Reading a nanobody interface on a bacterial cupin

The surface our binder covers is a patch of β-strands and neighbouring loops, part greasy and part charged, on a bacterial cupin type-2 domain-containing protein. The binder is a 113-residue nanobody. All structures here are modelled, so every effect on binding is a prediction rather than a measurement.

Target: MDHKHSTPTHQALDVAPFGARLSAAHSSVLFKAEDLEVIRVVLRHGQTLPPHRVPGSVSLQCLEGRLEVMIGQTVHELSAKQLIHLPANMPHAVRALEDSSAIATIVLCSA

Starting binder: QVQLVESGGGLVQPGRSLRLSCAASGYISSDTGMAWYRQAPGKQRELVASIMGKKFRDYADSVKGRFTISRDNGKNTVYLQMNSLKPEDTAVYYCNVLWLGYWGQGTQVTVSS

Structure prediction before any mutation:
């Protein structure tokens, strides 16, 4: 598969909490490599990532705020400086208990 | 920023077909997870179908065998082919980019005789 010049960045990215800037922040892709995608997730109090599943594992690291994470039928709270593994093919959902930002690292299954 | 525009909804008779489109502007790769959700009046929004990469497709049990999700990365567009439509499929259908939380405005599908 011949994609136009999509090279991984080797540039360090600032992932410090937004702090006061969180109110103006939005979710974005930080970078994407062949085998993983890293997303800065921003959720306002009460916003959700509704239930879904993906074929690869996800690492979700809360940077600021507080998240409720449903994995299968179990509910977990994820606070700043904590991370959680979302297993491949297991339904999960996320709800912000307060304005939050997080890093999602998503393993990409080839093909 | 990613913006999503759904289209293709309408009024159809039971047993007929519709094809929904979700056009994305901004960066979307073939590996980016995208999904269709629907919301009927008085009900919660539910997953209909999702697509990630070349092989992963997931469907709600109520639509398996009738609906097909697909992607045309050249047009940056995701489709939902809906066959054998039933009155129970009546809802507003929303396109979503997984993890990024971007939603389209929705497109109404009404299945009625």
């Amino acid at each position: 598969m011949d994609h136009k010049h999509s090279t991984p960045t080797h540039q360090a990215l600032d992932v410090a909490p937004f702090g006061a800037r969180l109110s103006a922040a939005h979710s974005s892709v930080l970078f994407k490599a062949e085998d993983l995608e890293v997303i800065r997730v921003v959720l306002r109090h009460g916003q959700t990532l509704p239930p879904h599943r993906v074929p690869g594992s996800v690492s979700l690291q809360c940077l600021e705020g507080r998240l409720e994470v449903m994995i299968g039928q179990t509910v977990h709270e994820l606070s700043a400086k904590q991370l959680i593994h979302l297993p491949a093919n297991m339904p999960h959902a996320v709800r912000a208990l307060e304005d939050s930002s997080a890093i999602a690292t998503i393993v990409l299954c080839s093909a | 920023q990613v913006q999503l525009v759904e289209s293709g909804g309408g009024l159809v008779q039971p047993g007929r077909s519709l094809r929904l489109s979700c056009a994305a502007s901004g960066y979307i790769s073939s590996d980016t997870g995208m999904a269709w959700y629907r919301q009927a009046p008085g009900k919660q929004r539910e997953l209909v179908a999702s697509i990630m990469g070349k092989k992963f497709r997931d469907y709600a049990d109520s639509v398996k065998g009738r609906f097909t999700i697909s992607r045309d990365n050249g047009k940056n567009t995701v489709y939902l082919q809906m066959n054998s439509l039933k009155p129970e499929d009546t809802a507003v259908y929303y396109c979503n980019v997984l993890w990024l939380g971007y939603w389209g405005q929705g497109t109404q599908v009404t299945v009625s005789s």

Numbering runs sequentially along each chain, not by an antibody scheme. Residues are the binder's unless marked as the target's. Each candidate is built on, and compared with, the best design so far, called the baseline.

1. Q: With Tyr27→Phe, Ser50→Thr, Leu98→Pro and Tyr102→Trp, how does the binder compare with the baseline? A: It is predicted to bind worse. Position 102 in CDR3 gives up a hydrogen bond to the backbone of target Ser27, and Asp58 stops lying against target Arg53. Either loss could matter, but the swaps cannot be separated. The starting design stays.

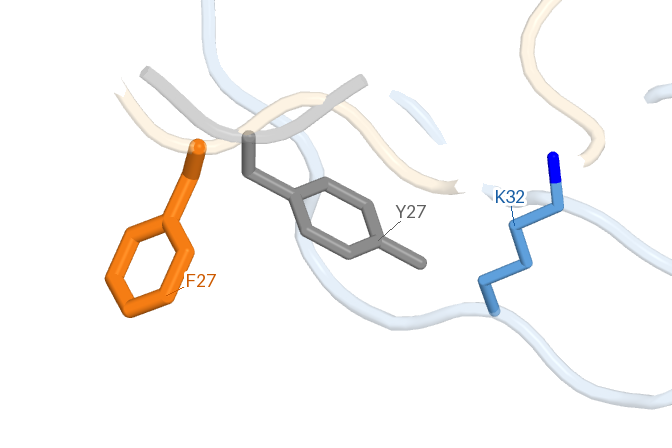
Tyr27→Phe near target Lys32, with the old side chain gray, the new one orange and the target blue. Only one of the repeated predictions is pictured each time, with dashes for its possible hydrogen bonds; the text counts only contacts that most of the models share.

2. Q: What is the expected effect of Thr32→Arg? A: It is expected to enhance binding. Threonine in CDR1 only grazes target Glu37, whereas the long, positive arginine forms a salt bridge with it. That pairing probably outweighs the packing that Ser29 and Asp31 lose against target Lys32. Arg32 joins the baseline.

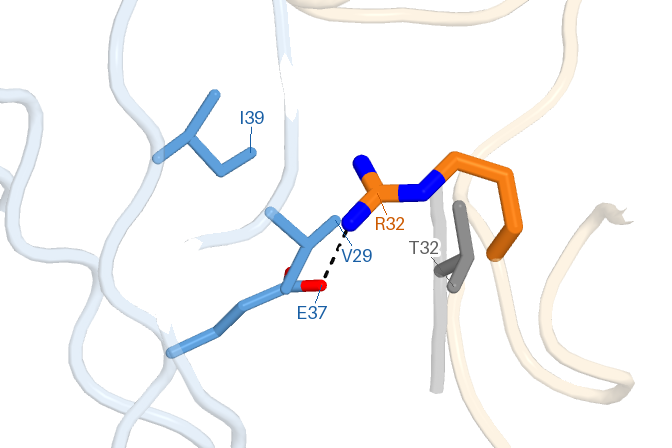
Thr32→Arg with target Val29, Glu37 and Ile39.

3. Q: How do Ser30→Asn and Trp99→Phe affect the favourability of binding? A: It goes up in the prediction. Position 30, previously idle, gains a backbone hydrogen bond to target Lys32, although Asp31 loses its salt bridge there. In CDR3, the smaller phenylalanine keeps target Ile39, Val58 and Ile106 and adds Val54, while giving up much of tryptophan's hydrophobic reach. Neither swap can claim the credit alone, and both are kept.

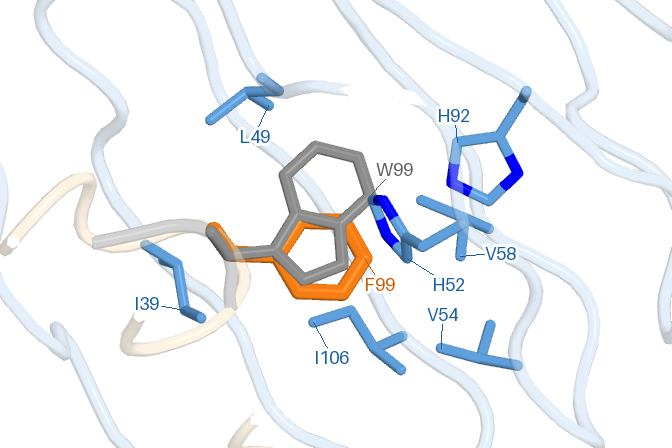
Trp99→Phe among target Ile39, Val54, Val58 and Ile106.

4. Q: In a word or two, what follows from Arg32→Ile, Leu98→Ile, Phe99→Tyr and Leu100→Ile? A: Steep decline, as modelled. Isoleucine at 32 cannot pair with target Glu37, Ile98 only brushes target His52, and Ile100 lets go of target Val29 and Ile39. Tyr99 gains a hydrogen bond to target His92, which apparently cannot compensate. The baseline stands.

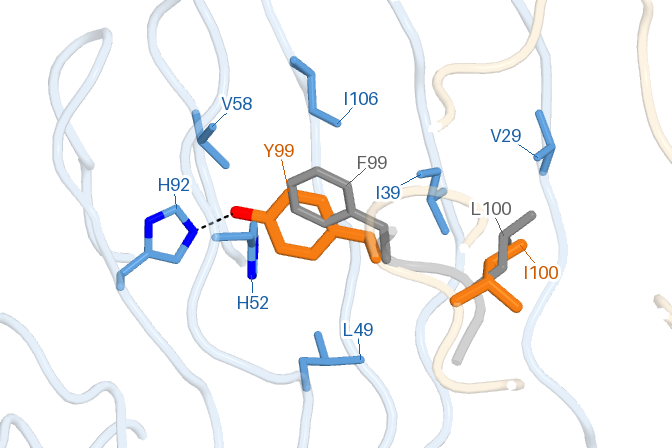
Phe99→Tyr and Leu100→Ile with target Val29, Ile39, His52 and His92.

5. Q: How does a binder with Phe56→Tyr and Leu100→Gln measure up? A: It is predicted to bind far worse. The CDR2 ring at 56 loses target Arg53. Leucine at 100 lies across target Ser27, Ser28, Val29 and Ile39, while polar glutamine keeps only Ser27. In this pose, losing that greasy contact is a plausible cost. Neither swap is kept.

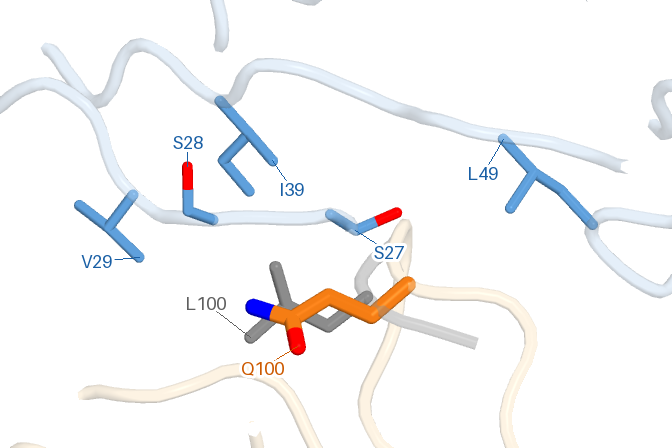
Leu100→Gln with target Ser27, Ser28, Val29 and Ile39.

6. Q: What should we expect from Ser50→Lys, Phe56→Trp, Asp58→Val and Leu98→Tyr? A: Greatly diminished binding is predicted. The complex is too uncertain to read contacts from. We can only suspect that removing Asp58's salt bridge to target Arg53, and putting a positive lysine nearby, suits that arginine poorly. The baseline holds.

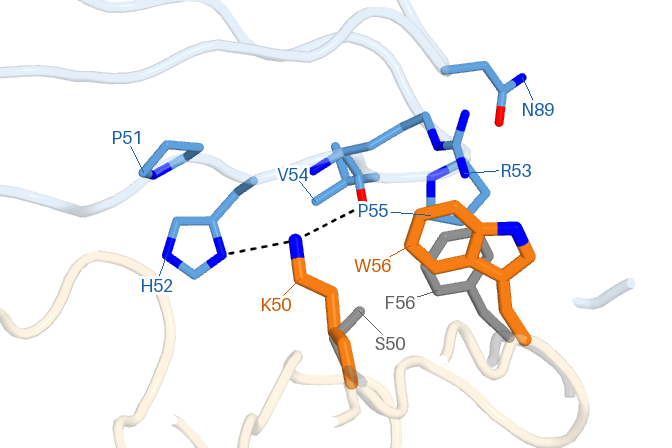
Phe56→Trp and Ser50→Lys near target His52, Arg53, Val54 and Pro55.

7. Q: Which way do Met52→Tyr and Leu100→Gln move the favourability of binding? A: Down, by prediction. Methionine in CDR2 touches target Val54; tyrosine instead reaches target Pro55, Ile106 and Leu108 and hydrogen-bonds to Glu37. But Gln100 again keeps only target Ser27, and Phe56 loses target Arg53, perhaps cancelling those gains. We keep the baseline.

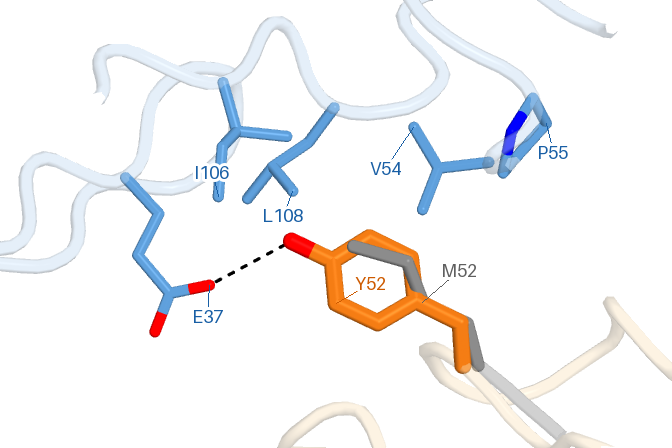
Met52→Tyr with target Glu37, Pro55, Ile106 and Leu108.

8. Q: A verdict on Met52→Tyr with Phe56→Tyr? A: Decline, in the model. Tyr52 again bonds to target Glu37, while Tyr56 keeps target Val54 and Pro55 but loses Arg53. That loss may contribute, though the contacts do not clearly explain the result. The pair is set aside.

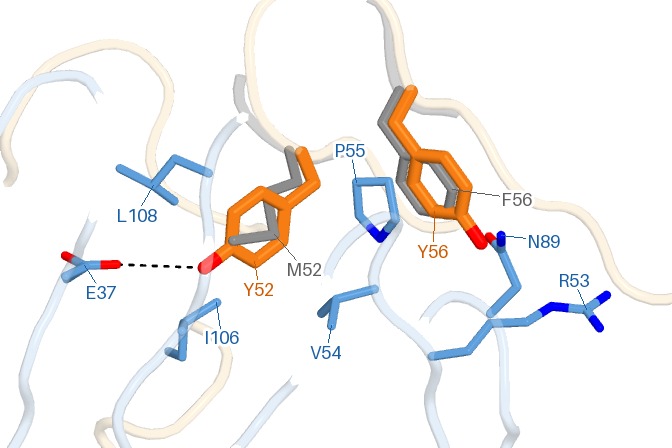
Phe56→Tyr and Met52→Tyr with target Glu37, Arg53, Val54 and Pro55.

9. Q: How does Ser29→Ile compare with the baseline? A: It is predicted to bind far worse. Serine just skims target Lys32, and isoleucine finds no lasting partner. Next door, Asn30 loses its backbone hydrogen bond to that lysine, suggesting that the bulky, branched side chain disturbs CDR1. Ser29 stays.

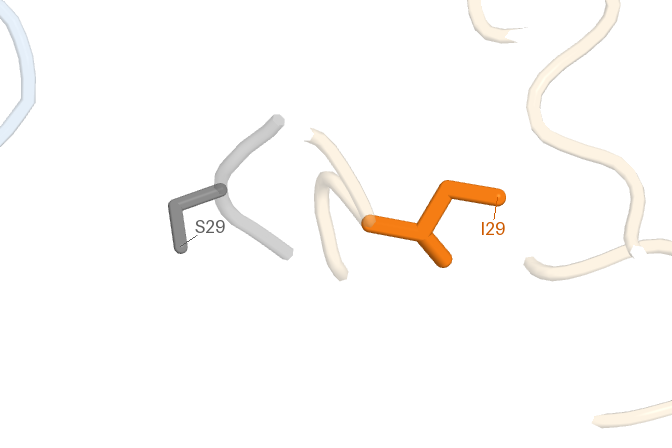
Ser29→Ile, with the old binder laid onto the new pose and no target residue close enough to draw.

10. Q: What effect is expected of Gly33→Tyr with Met52→Tyr? A: Binding is expected to strengthen. Where glycine offers nothing, Tyr33 in CDR1 rests against target Arg53 and Val54 and hydrogen-bonds to the Arg53 backbone. Tyr52 extends methionine's contact with target Val54 to Pro55, Ile106 and Leu108, and bonds to Glu37. Asn30's backbone bond is lost. Since Tyr52 appears in candidates 7 and 8 without a net gain, its company seems to matter. Both tyrosines enter the baseline.

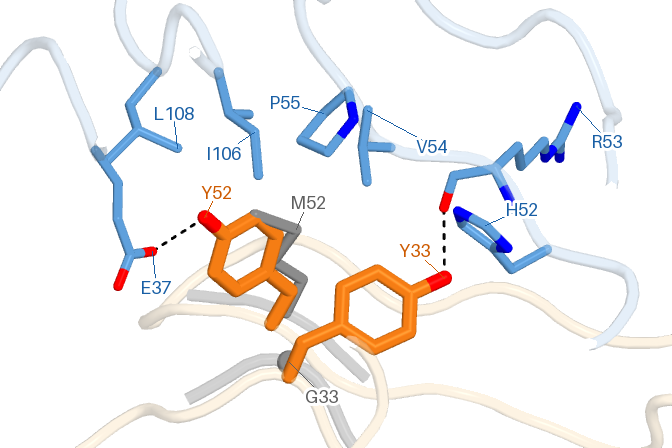
Met52→Tyr and Gly33→Tyr with target Glu37, Arg53, Val54 and Ile106.

11. Q: How does the favourability of binding respond to Met34→Arg and Leu100→Gln? A: The computed favourability drops sharply. Position 34 has no stable partner before or after. Gln100 abandons leucine's contacts with target Ser27, Ser28 and Val29, and Tyr33 loses its hold on target Arg53, so both CDR3 and CDR1 seem to loosen. Nothing carries forward.

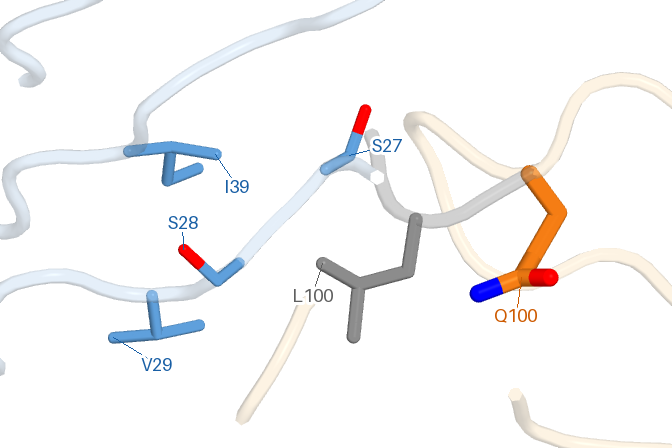
Leu100→Gln near target Ser27, Ser28, Val29 and Ile39.

12. Q: Briefly, what comes of Phe56→Tyr and Leu100→Gln on this baseline? A: A large predicted decline. Tyr56 keeps target Pro55 but loses Arg53 and Val54, Gln100 again finds no partner, and Asp58 no longer nestles against target Arg53. Packing is apparently surrendered for little return. The baseline is unchanged.

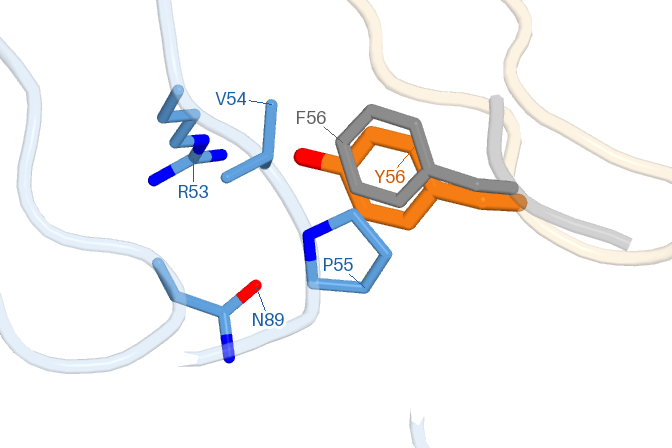
Phe56→Tyr with target Arg53, Val54 and Pro55.

13. Q: Where do Asp31→Ser, Met34→Arg, Phe56→Tyr and Leu100→Gln leave the binder against the baseline? A: It is predicted to bind better. The pose shifts, bringing Tyr27 against target His26, and Ile28 against target Ser27 and Ser28. Where aspartate grazes target Lys32, Ser31 lightly meets target Val29 and Glu37. Arg34 remains unengaged, Tyr56 holds only target Pro55, and Gln100 has just glancing contacts. Arg32 trades its salt bridge for backbone hydrogen bonds, and Tyr33 releases target Arg53. Ser31 is the one swap absent from candidates 11 and 12, so it may permit the new seating. All four are adopted.

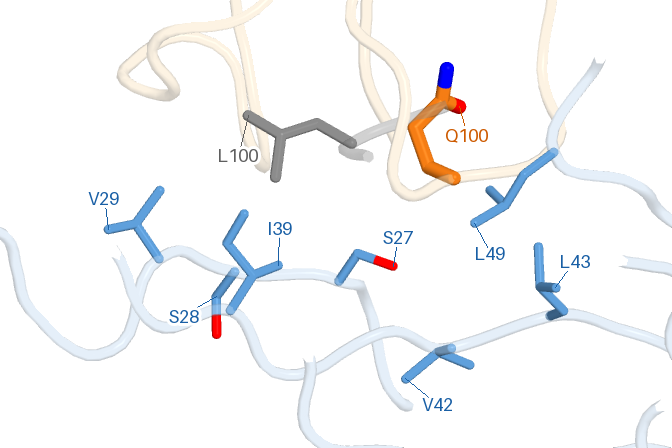
Leu100→Gln with target Ser27, Val42, Leu43 and Leu49.

14. Q: What do we expect of Ser31→Asp and Tyr56→His? A: Binding is expected to weaken greatly. Histidine keeps tyrosine's contact with target Pro55, but Asp31 turns from target Val29 and Glu37 toward Lys32, and Tyr27 and Ile28 lose their grip. The contacts point toward position 31. The baseline stays.

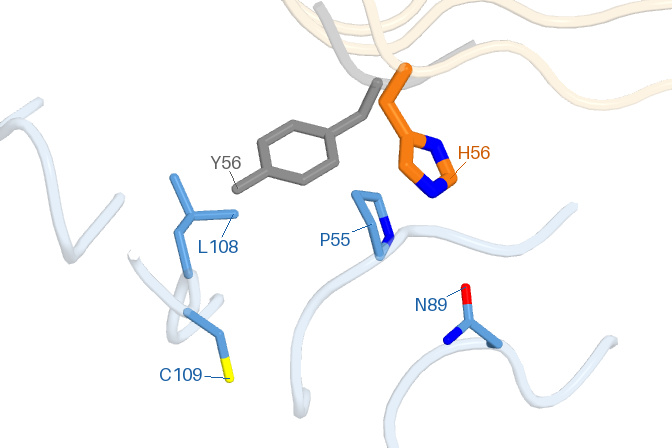
Tyr56→His near target Pro55, Asn89 and Leu108.

15. Q: What does Ser31→Asp alone do to the favourability of binding? A: It falls steeply in the model. Position 31 leaves target Glu37, and Tyr27 and Ile28 again come away from target His26, Ser27 and Ser28. This isolates Ser31 as important to this baseline. A likely reason is that a small, neutral residue can sit beside the target's glutamate, where aspartate is repelled. Ser31 is retained.

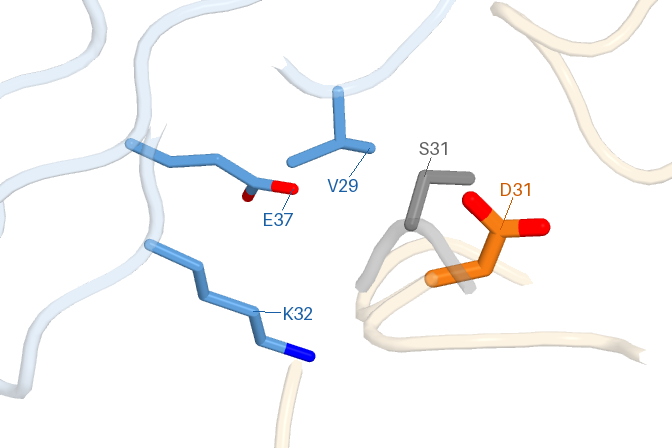
Ser31→Asp with target Val29, Lys32 and Glu37.

16. Q: In short, what is the consequence of Arg32→Val, Tyr52→Ala, Tyr56→Ser and Leu98→Glu? A: Severe decline is predicted. No reliable arrangement emerges, so the new contacts are unknown. The swaps remove the large side chains facing target Glu37 and Pro55, and put a charge where leucine meets target Leu49 and His52. Any of these could hurt, and none is kept.

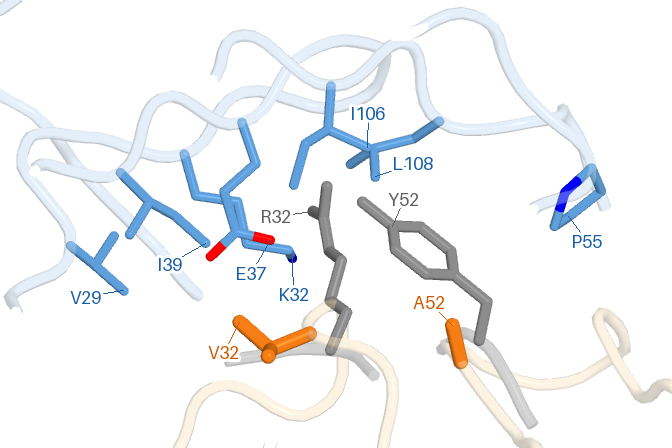
Arg32→Val and Tyr52→Ala near target Lys32, Glu37, Pro55 and Ile106.

17. Q: How does Tyr52→Val fare against the baseline? A: It is predicted to bind far worse. Valine retains target Pro55 but loses Val54, Ile106, Leu108 and the hydrogen bond to Glu37. Ser31 and Arg32 form new polar links to that glutamate, yet these apparently cannot replace the ring and its hydroxyl. Tyr52 remains.

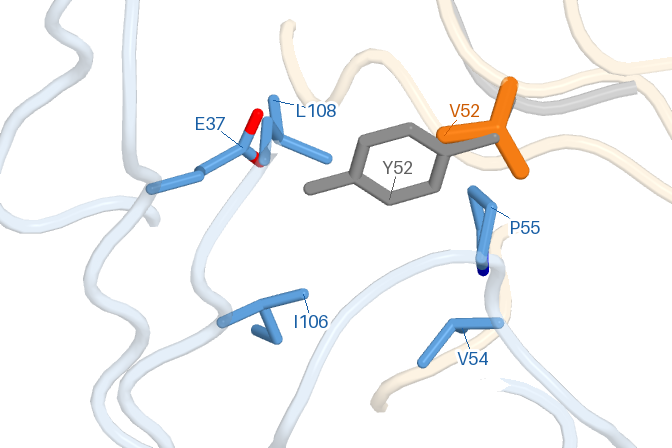
Tyr52→Val with target Glu37, Val54, Pro55, Ile106 and Leu108.

18. Q: What is the expected effect of Asn30→Ser, Tyr33→Gly, Arg34→Met and Phe99→Trp? A: Binding is expected to diminish greatly. The pose shifts. Position 30 loses target Val29 and Lys32, position 33 loses target Val54, and position 34 stays idle. Trp99 reaches widely and hydrogen-bonds to target His52, but gives up target Ser27, Ile39 and Val41, while Tyr27 and Ile28 disengage. A broader contact at 99 seems unable to offset losses along CDR1. The baseline stands.

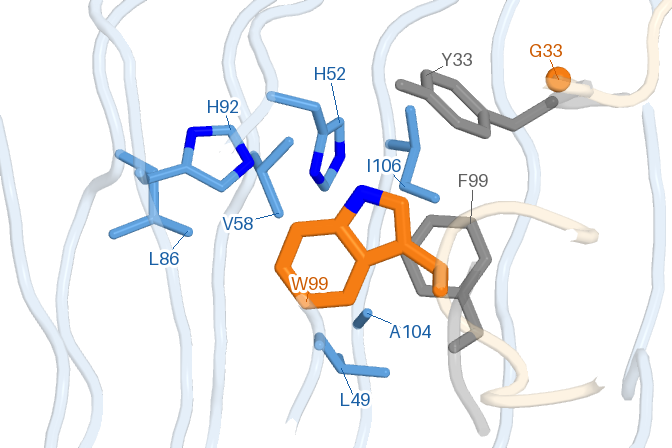
Phe99→Trp and Tyr33→Gly with target Leu49, His52, His92 and Ile106.

The best design overall is candidate 13. It is predicted to bind far better than the start, with a confidently modelled interface.

Final binder: QVQLVESGGGLVQPGRSLRLSCAASGYISNSRYRAWYRQAPGKQRELVASIYGKKYRDYADSVKGRFTISRDNGKNTVYLQMNSLKPEDTAVYYCNVLFQGYWGQGTQVTVSS

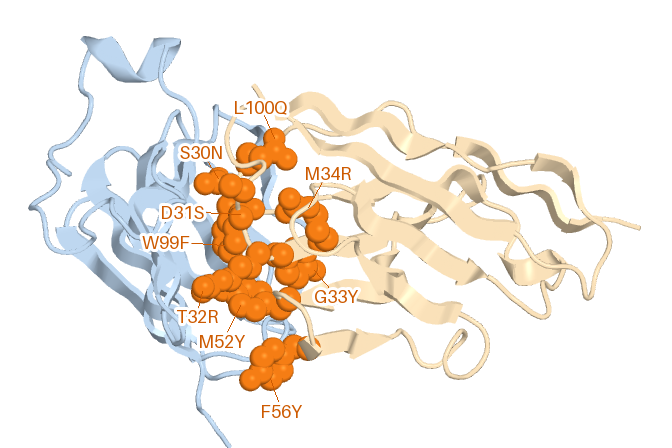
The whole final complex, target pale blue and binder pale orange, with side chains that differ from the start as orange spheres.

So what does this target want? Around target Glu37, the predictions favour arginine at 32, small neutral serine at 31, and tyrosine at 52, whose ring also covers target Val54, Pro55, Ile106 and Leu108. Single swaps support these three choices. With less direct evidence, they favour Tyr33 against target Val54, Phe99 against target Ile39, Val41, Ala104 and Ile106, and Leu98 beside target Leu49 and His52.

Around that core, Tyr27, Ile28 and Asn30 hold the target stretch from His26 to Lys32. Asp58 pairs with target Arg53, and the framework aromatics Tyr37 and Trp103 rest on target Pro50.

The predictions argue against isoleucine at 29, valine at 52 and, in the final setting, aspartate at 31. Arg34, Tyr56 and Gln100 appear in an improved design only together with Ser31, so they should not be borrowed as gains in their own right.